# Antibody changes at the surface of MJ0990

The target was MJ0990, a putative sulfur carrier protein from Methanocaldococcus jannaschii. The site, a patch of helices and adjoining loops, was paired with an antibody Fv made of heavy-chain (HC) and light-chain (LC) variable domains. Every structure and binding outcome here came from computation, not experiment.

Target sequence: MVIAMKKLDVTGDICPVPVLKTKKALEELNEGEELEVVGDYKPALENIKRFAENNGYTVVLAEETESRFRIVIKK

Starting design: VH: QVQLVQSGAEVKKPGASVKVSCKASGYSGDLFVVNWMRQAPGQGLEWMGWILDDLPWDKYADKFQGRVTFTLDTSISTAYMELSRLRSDDTAVYYCAREGEDEPLVLSYWGQGTLVTVSS VL: DVVMTQSPLSLPVTLGQPASISCRSSQSLQNKKGNDFLHWYLQKPGQSPQLLIYKVSTPASGVPDRFSGSGSGTDFTLKISRVEAEDVGVYYCMQSMQLPRTFGQGTKLEIK

A model of the two together, with the target as the first chain:
């Protein structure tokens, strides 16, 4: 059985928009579902990670390249 | 419509602390991101930082690091800024502001400002 | 920090005449999709700042159409086609592309 992964693309968005969109998307998940967030405003990665951890979500992975980031969060 | 109402003017001595409140009122007063700016008399605007879901932005301007604390009490829709170890050059009008709901990139709603005067 | 430089700093204008304010940033304010994160605020005498124009050229709600913005990258301009008495105040550009957010020095518009 495959657990659903929802996707959110915040490319082109700058702080605070990526974390605001992530918050809304996480509120819409069912228990055990995952959200993948991708974007290109790298300072947002730390904000999203801190938000998730502070609100009891599990950060499954967080990675970045020179120009992009990707973070997967489990409810 | 959203209104941000700040606490009243304060006069402080050097070395003291000040805590400014910023309460949302009217429709949709949910405070999730609150920005703080200041404006010294006759000077321009300076962004101090923001608080995001009770998590202060700790990469804002270094000049305030270690002296300013942002907090948020969502149960009463009120944000706070506390500035410690006040100096005379901290005399300014302090503003809170939040982004618009459809335009979170810009500061659409501003408080009326709080004058903090630091004098010996 | 991104330095925002406005010119002129003082702008006396005859009522009914056009006005133009320049804002230059020390770094590009453009994201990879070509959007520029440059915004304009007006602080009228005795008031809090208010949003006029966001993302270079989009007017905020209720802003008269005599206000327009243009530019890209590092060079931006605010124009008022016909200055009215209510336009008196200090105009600030602000960038939101980088943290900390930074303002220009302000341009004080006065009726001469």
């Amino acid at each position: 059985m495959v657990i659903a992964m929802k996707k959110l693309d915040v490319t082109g968005d700058i702080c605070p928009v990526p974390v605001l969109k992530t918050k809304k998307a996480l509120e819409e998940l069912n228990e055990g579902e995952e959200l993948e967030v991708v974007g290109d405003y790298k300072p947002a990665l730390e904000n999203i990670k801190r938000f998730a951890e502070n609100n009891g979500y599990t950060v499954v992975l967080a990675e970045e390249t020179e120009s992009r980031f990707r973070i997967v969060i489990k409810k | 419509q959203v209104q941000l109402v700040q606490s009243g003017a304060e006069v402080k001595k050097p070395g003291a602390s000040v805590k400014v409140s910023c309460k949302a009122s009217g429709y949709s007063g949910d405070l999730f991101v609150v920005n703080w700016m200041r404006q010294a008399p006759g000077q321009g605007l300076e962004w101090m930082g923001w608080i995001l879901d009770d998590l202060p932005w700790d990469k804002y301007a270094d000049k305030f690091q270690g002296r300013v604390t942002f907090t948020l009490d969502t149960s009463i829709s009120t944000a706070y800024m506390e500035l410690s170890r006040l100096r005379s050059d901290d005399t300014a009008v302090y503003y809170c502001a939040r982004e618009g709901e459809d335009e979170p990139l810009v500061l659409s709603y501003w408080g009326q400002g709080t004058l903090v005067t630091v004098s010996s | 920090d991104v330095v925002m430089t406005q010119s002129p700093l003082s702008l006396p204008v005859t009522l009914g005449q056009p006005a133009s304010i320049s804002c230059r940033s020390s770094q590009s304010l453009q994201n990879k999709k070509g959007n520029d994160f440059l915004h304009w605020y007006l602080q009228k005498p005795g008031q809090s700042p208010q949003l006029l124009i966001y993302k270079v050229s989009t007017p905020a709600s209720g802003v008269p159409d005599r206000f327009s913005g243009s530019g890209s990258g590092t060079d931006f301009t605010l124009k008022i086609s016909r200055v009215e008495a209510e336009d008196v105040g200090v105009y600030y550009c602000m960038q939101s592309m980088q943290l900390p957010r930074t303002f220009g020095q302000g341009t004080k518009l006065e009726i001469k």

The site's loops supplied Thr11, Gly12, Ile14, Cys15, Pro16, Asp40 and Tyr41. Its helical residues included Val17, Val19, Leu20 and Lys23 in one stretch and Glu46, Asn47, Arg50, Phe51, Asn54 and Asn55 in another. Residues labelled HC or LC belong to the antibody and all others to the target; numbering runs sequentially along each chain.

Each mutant was built on and compared with the working design, meaning the best design up to that point.

## CDR-H2 and the central loops

HC D58E + LC R101Y changed two residues with only light contacts: HC Asp58 grazed target Arg50, and LC Arg101, in CDR-L3, grazed Cys15 and Pro16. Per the model, the pair lowered affinity for the target. The mutant could not be placed on the target reliably, and this result alone did not show which change was responsible.

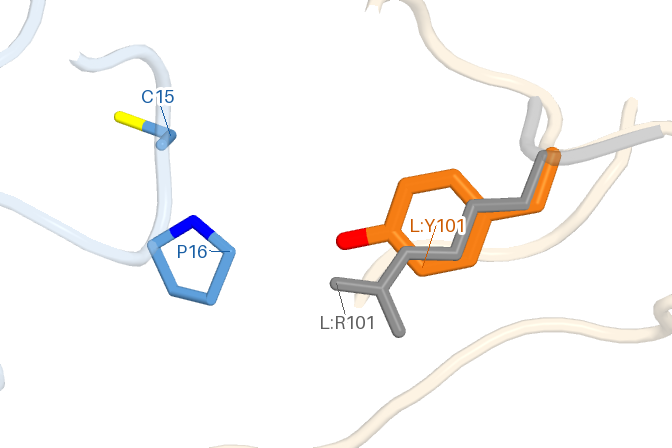
LC R101Y near target Cys15 and Pro16, with the old binder laid onto the new pose (old side chain gray, new one orange, target residues blue). Dashes in these pictures mark polar contacts in a single prediction; the discussion ignores those that don't recur across predictions.

HC P104D + LC S96Y replaced a CDR-H3 proline resting on Val17 and a CDR-L3 serine just reaching Ile14. Once both were in the sequence, predicted affinity was about the same, and they were not kept. The aspartate found no lasting partner, and the tyrosine only skimmed Ile14. The pose shifted, forming salt bridges from HC Asp30 to Lys23 and HC Asp54 to Arg50, which may have offset lost packing and a lost backbone hydrogen bond to Arg50.

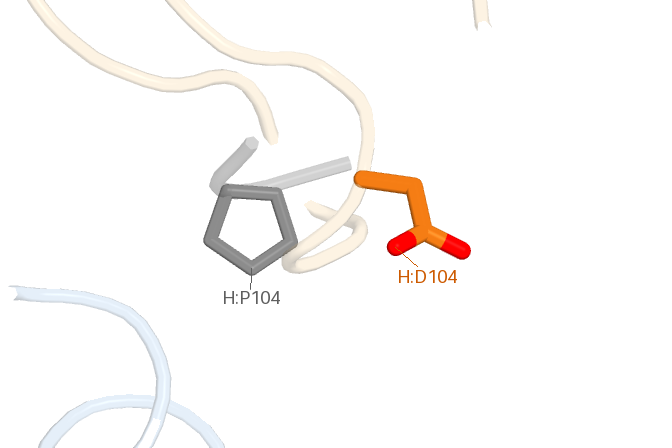
HC P104D, with the old binder laid onto the new pose and no target residue near enough to draw.

LC S96F put phenylalanine in place of the same serine beside Ile14. What it did to modelled binding was leave it much as it was, so the serine stayed. The ring brushed Ile14, Cys15 and Pro16, apparently too lightly to gain much from burying them. Elsewhere, HC Asp30 paired with Lys23 but also neared the like-charged Glu27.

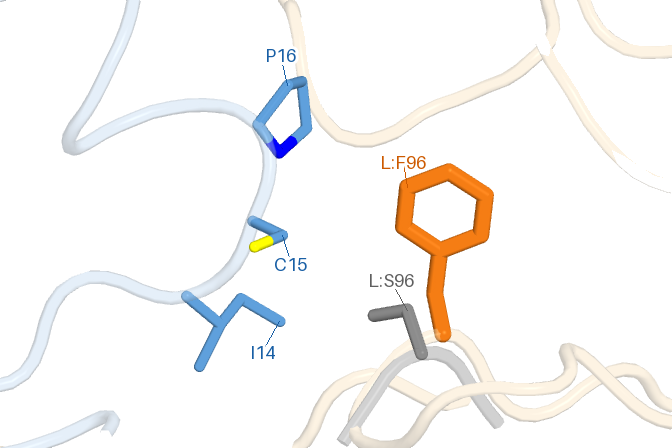
LC S96F with target Ile14, Cys15 and Pro16.

HC L55V shortened a CDR-H2 leucine that lay against Arg50 and Asn54. By the model's reckoning, this mutant was a slightly stronger binder, and it became the working design. Valine kept the Asn54 contact and gave up Arg50. A compact side chain may have sat more easily against the helix, though no new contact explained the gain.

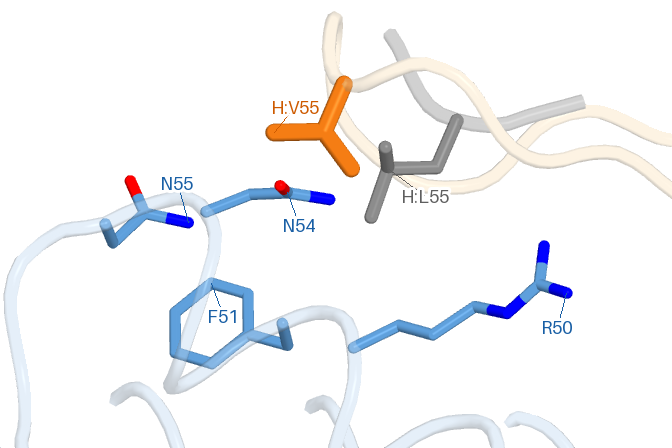
HC L55V with target Arg50, Phe51, Asn54 and Asn55.

LC P59R + LC L99T changed a CDR-L2 proline with no regular target contact and a CDR-L3 leucine at the edge of Tyr41. The pair was predicted to be probably unfavorable for binding and was dropped. Neither new residue engaged the target, while on Pro16, HC Glu99 took over from HC Val33. These contacts offered no clear cause.

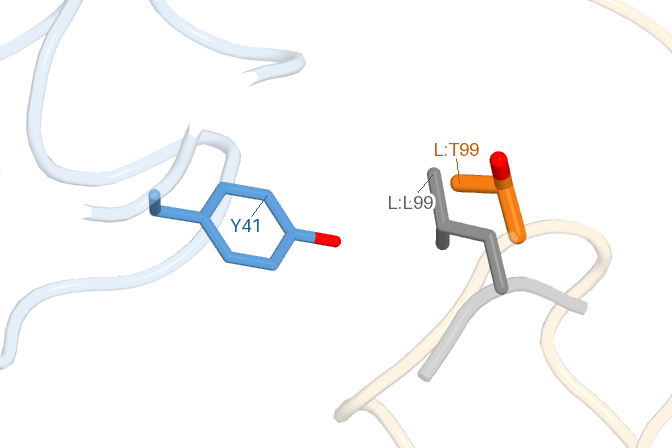
LC L99T with target Tyr41.

## The helical face and its flanking loops

HC D53N + LC Q98E removed a negative charge from a CDR-H2 residue lying on Phe51 and added one to a CDR-L3 residue that grazed Tyr41. Per the model, affinity fell, and the pair was set aside. HC Asn53 hydrogen-bonded to Asn55, but LC Glu98 held no contact, LC Lys32 left Asp40, and LC Met97 lost its backbone hydrogen bond to Tyr41. A looser hold on that target loop was a plausible cause.

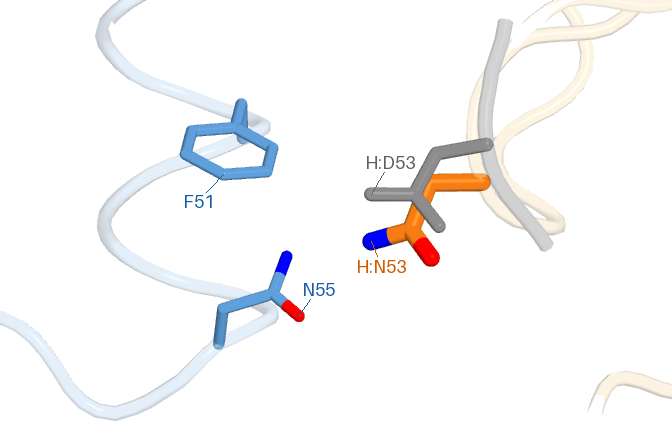
HC D53N with target Phe51 and Asn55.

HC W50I exchanged the CDR-H2 tryptophan covering Cys15 and Pro16 for a smaller, branched residue. Once it was in the sequence, predicted affinity was far lower, and the tryptophan stayed. No dependable pose emerged. Proline rings pack well against aromatic faces, so the loss of that broad, flat surface was the likely reason.

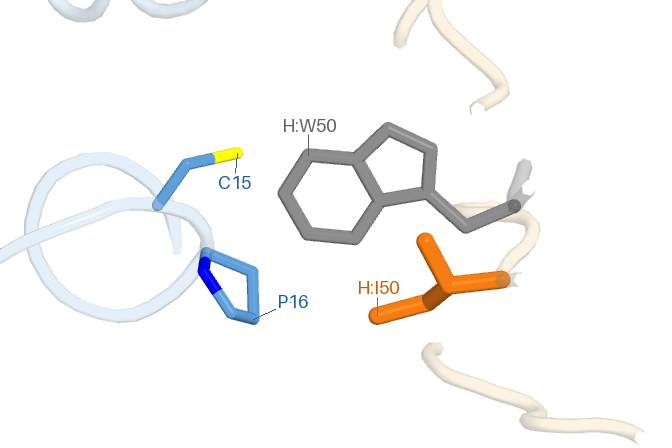
HC W50I with target Cys15 and Pro16.

HC D53N was then made alone, turning the aspartate on Phe51 into its neutral amide. Its computed effect was to leave binding roughly as it was, and it was not adopted. The pose shifted, the asparagine had no consistent partner, and HC Asp54 gained a backbone hydrogen bond to Asn54. The charge therefore seemed dispensable, which pointed to LC Q98E, alone or in combination, as the source of the earlier pair's loss.

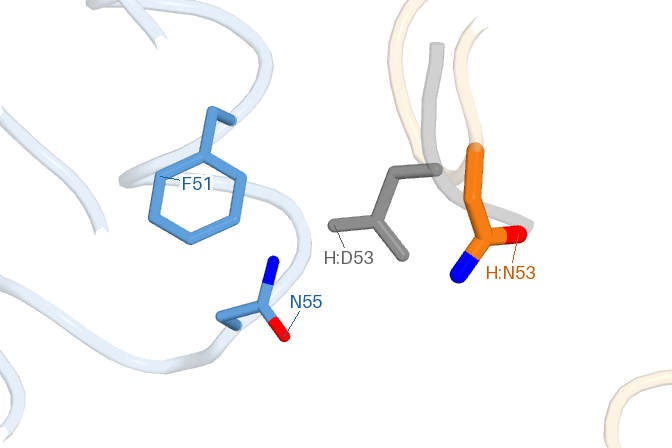
HC D53N with target Phe51 and Asn55.

HC W57D + LC K33N replaced a CDR-H2 tryptophan lying across Asn47 and Arg50, and a CDR-L1 lysine that leaned on Thr11 and Gly12 and hydrogen-bonded to the Thr11 backbone. By the model's reckoning, this was a weaker binder than the working design, which stood. The aspartate fell out of contact, while the asparagine kept the hydrogen bond without the packing. Either loss could have mattered.

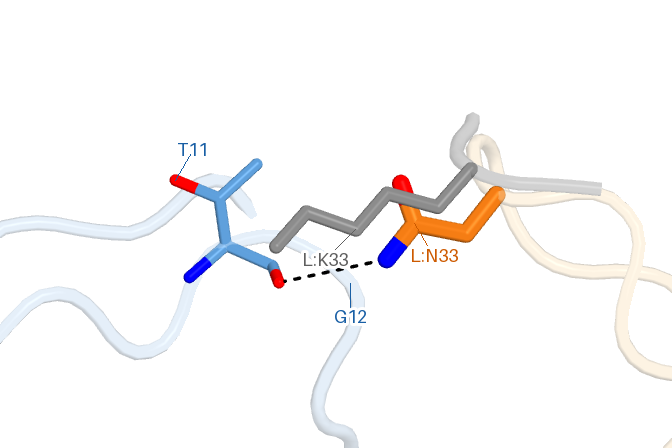
LC K33N with target Thr11 and Gly12.

HC W57D by itself took the same tryptophan off Asn47 and Arg50. It was about neutral for predicted binding and was not carried forward. The aspartate only just reached Asn47, but HC Asp54 picked up contacts with Phe51, Asn54 and Asn55. CDR-H2 apparently compensated by meeting the helix in another way.

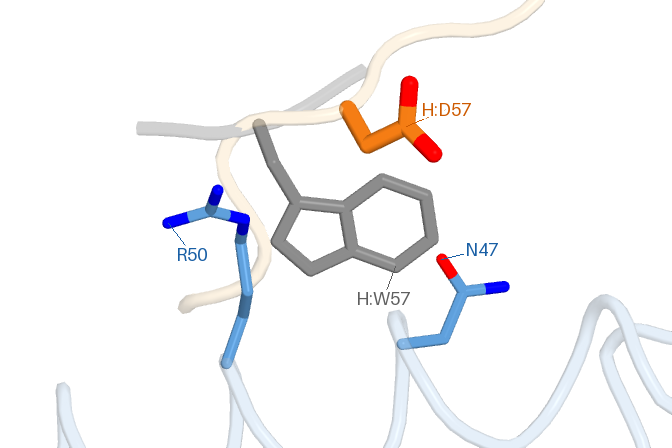
HC W57D with target Asn47 and Arg50.

LC K33N by itself shortened the lysine that ran along Thr11 and Gly12. Per the model, it lowered affinity, so the lysine remained. The hydrogen bond to Thr11 again survived without the packing, and LC Lys32 and LC Phe37 came away from Asp40 and Ile14, respectively. New CDR-H3 contacts did not make up the difference. Lysine's long hydrocarbon stem may have helped seat CDR-L1, and its loss could account for the result with HC W57D as well.

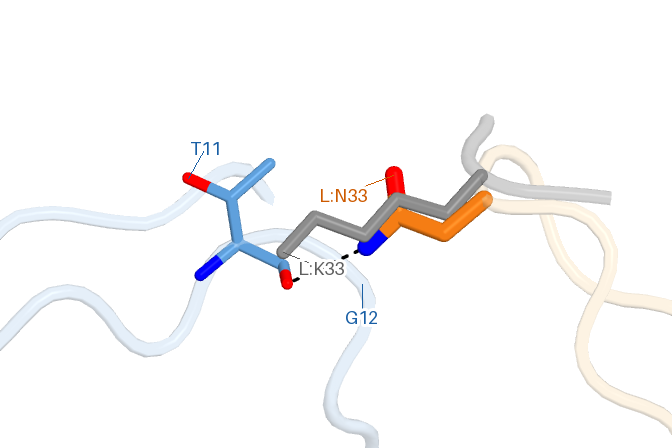
LC K33N with target Thr11 and Gly12.

## CDR-L3 and the hydrophobic patch

LC M97F + LC R101Y brought two aromatic rings into CDR-L3. LC Met97 had rested on Ile14 with a backbone hydrogen bond to Tyr41, and LC Arg101 had lightly met Cys15 and Pro16. With both changes in the sequence, expected affinity was lower, and neither was kept. The pose was too uncertain for new contacts to be read.

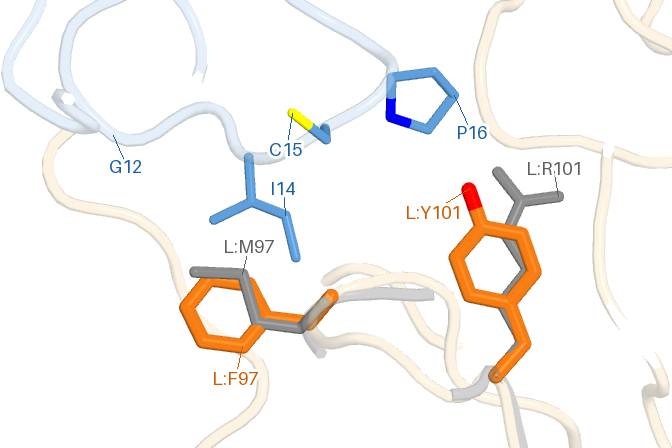
LC M97F + LC R101Y near target Gly12, Ile14, Cys15 and Pro16, with the old binder laid onto the new pose.

LC R101Y alone replaced the arginine bordering Cys15 and Pro16. What it did to modelled binding was weaken it greatly, and it was discarded. As in both pairs containing this change, no reliable pose was found. The arginine seemed to matter more than its sparse contacts suggested, perhaps because a flexible hydrogen-bond donor fitted beside the target backbone where a rigid ring could not.

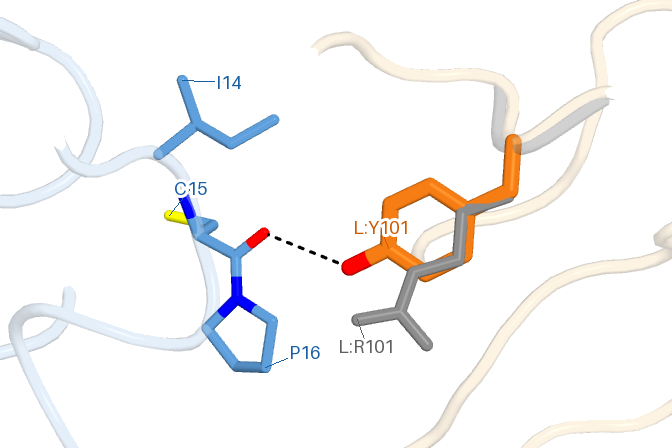
LC R101Y near target Ile14, Cys15 and Pro16, with the old binder laid onto the new pose.

HC F32I reduced the CDR-H1 phenylalanine that spanned Leu20, Lys23 and Phe51. By the model's reckoning, the mutant bound about as well as the working design and did not replace it. Isoleucine reached only Leu20, but HC Val55 moved onto Phe51 and HC Pro56 onto Arg50. Those contacts may have covered for the missing ring.

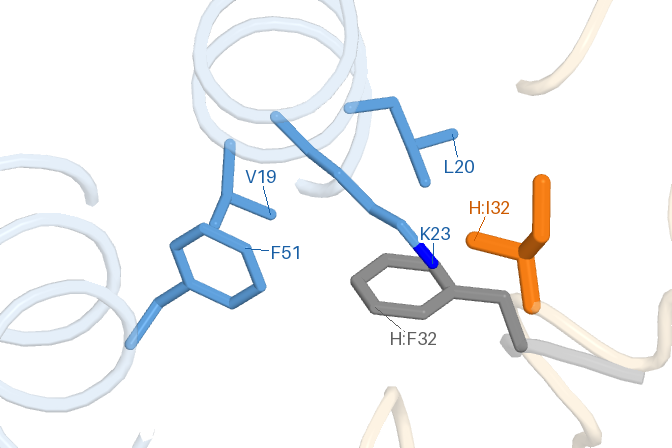
HC F32I with target Val19, Leu20, Lys23 and Phe51.

HC L52I moved the branch point of a CDR-H2 side chain that sat against Val19. The change was favorable for predicted binding and joined the working design. Isoleucine made only glancing contact with Val19 and Asn47, while LC Leu99 settled onto Pro43. Branching nearer the backbone may have steadied the loop, but the local contacts did not explain the gain.

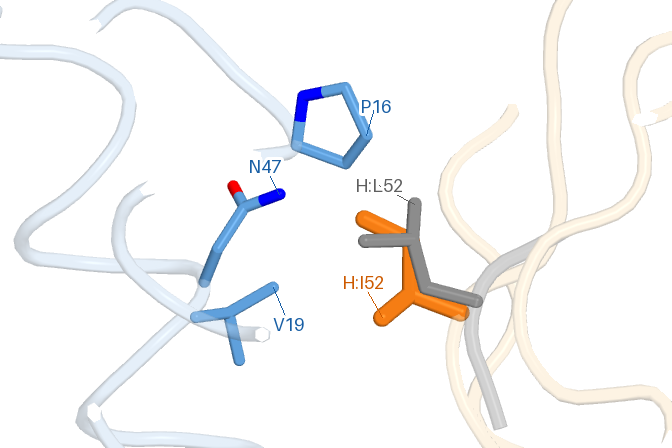
HC L52I with target Pro16, Val19 and Asn47.

## The Thr11–Pro16 and Asp40–Tyr41 loops

HC D54E + LC K32S lengthened a CDR-H2 aspartate that grazed Asn54 and shortened a CDR-L1 lysine in loose contact with Asp40 and Ser67. Per the model, the pair boosted affinity, and both changes entered the working design. HC Glu54 had no settled partner, whereas LC Ser32 hydrogen-bonded to Asp40. A short hydroxyl side chain can meet a carboxylate with little loss of freedom, making the serine a plausible contributor, although neither change was tested alone.

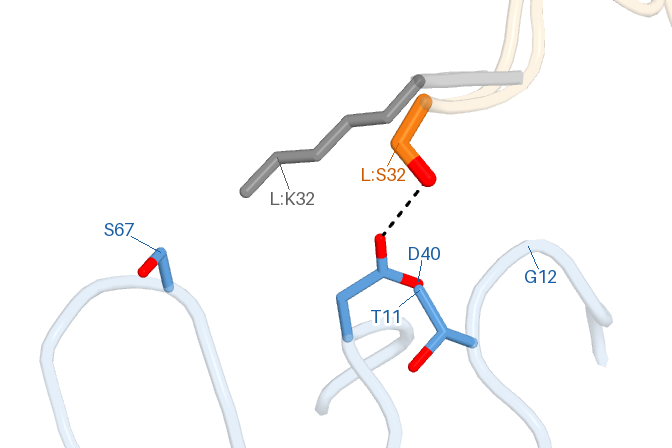
LC K32S with target Thr11, Gly12, Asp40 and Ser67.

LC K33F + LC M97F replaced the lysine on Thr11 and the methionine that now lay against both Ile14 and Tyr41. Once both rings were present, computed affinity was slightly lower, and the pair was left out. LC Phe33 covered Thr11 and Gly12. LC Phe97 kept Ile14 and the backbone hydrogen bond to Tyr41, but no longer packed against that tyrosine. Flexible methionine may have fitted better, though the two changes could not be separated.

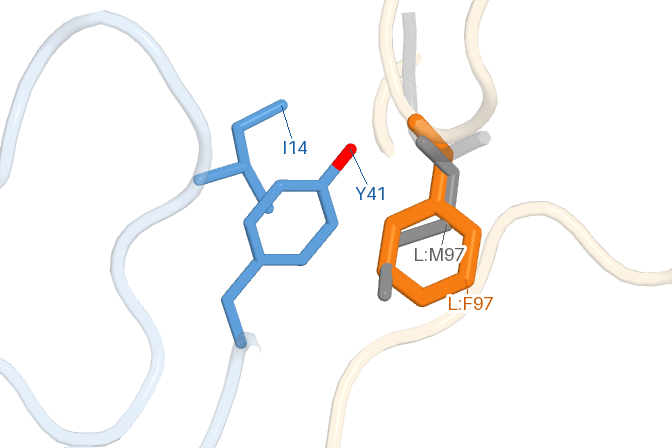
LC M97F with target Ile14 and Tyr41.

HC W50M substituted a flexible hydrophobic chain for the tryptophan over Cys15 and Pro16. Its predicted effect was to weaken binding, and it was not retained. Methionine made no persistent contact, and HC Phe32 lost Leu20, Lys23 and Phe51, with HC Leu31 taking over the first two. Together with the isoleucine mutant, this suggested that hydrophobicity could not stand in for tryptophan's size and shape.

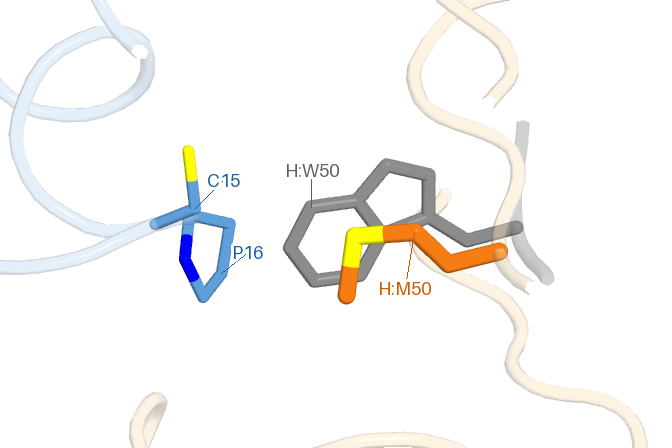
HC W50M with target Cys15 and Pro16.

LC S32R put a long, positive side chain in place of the serine hydrogen-bonded to Asp40. By the model's reckoning, this was a weaker binder than the working design, so the serine stayed. Arginine formed a salt bridge with Asp40 and a hydrogen bond to Ser67, but also came close to target Arg68. Repulsion there, plus the cost of ordering a long side chain, may have outweighed both bonds.

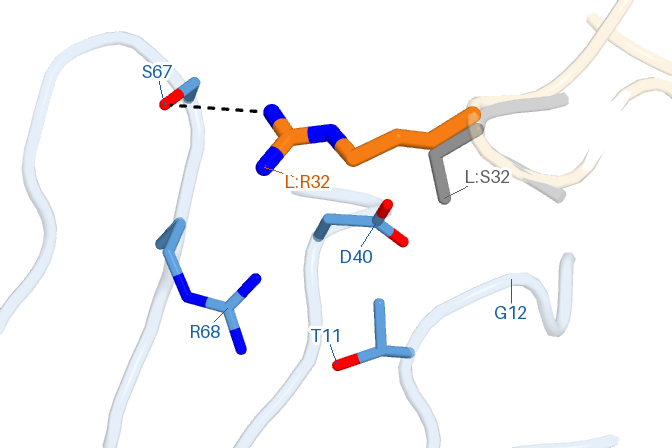
LC S32R with target Thr11, Gly12, Asp40, Ser67 and Arg68.

## The whole interface

The best design overall carried HC L52I + HC D54E + HC L55V + LC K32S. It was predicted to bind far better than the starting design, with moderate confidence in the modelled interface.

Final design: VH: QVQLVQSGAEVKKPGASVKVSCKASGYSGDLFVVNWMRQAPGQGLEWMGWIIDEVPWDKYADKFQGRVTFTLDTSISTAYMELSRLRSDDTAVYYCAREGEDEPLVLSYWGQGTLVTVSS VL: DVVMTQSPLSLPVTLGQPASISCRSSQSLQNSKGNDFLHWYLQKPGQSPQLLIYKVSTPASGVPDRFSGSGSGTDFTLKISRVEAEDVGVYYCMQSMQLPRTFGQGTKLEIK

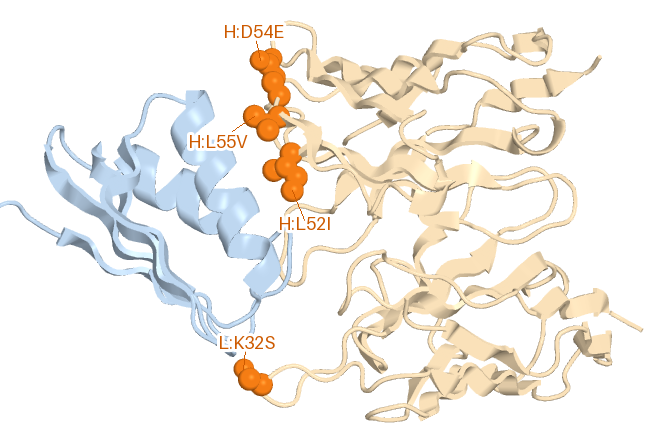
The final complex, with the target pale blue, the binder pale orange and side chains that differ from the start as orange spheres.

At the center of the site, the predictions favored tryptophan at HC 50 over Cys15 and Pro16, and arginine at LC 101, which in the final model hydrogen-bonded to the Cys15 backbone. Hydrophobic side chains surrounded them: HC Val33 on Pro16, HC Leu105 on Val17, and LC Phe37 and LC Met97 on Ile14, the methionine also holding Tyr41. In CDR-L1, they favored a long lysine at LC 33 against Thr11 and a small hydrogen-bond donor, serine, at LC 32 facing Asp40.

Along the helices, the predictions preferred the beta-branched HC Ile52 and, slightly, HC Val55 to leucine. That face was otherwise forgiving, since HC Phe32, HC Asp53 and HC Trp57 each tolerated the one replacement tried. The predictions argued against smaller aliphatic side chains at HC 50, tyrosine at LC 101, asparagine at LC 33 and arginine at LC 32 near target Arg68, and less certainly against glutamate at LC 98.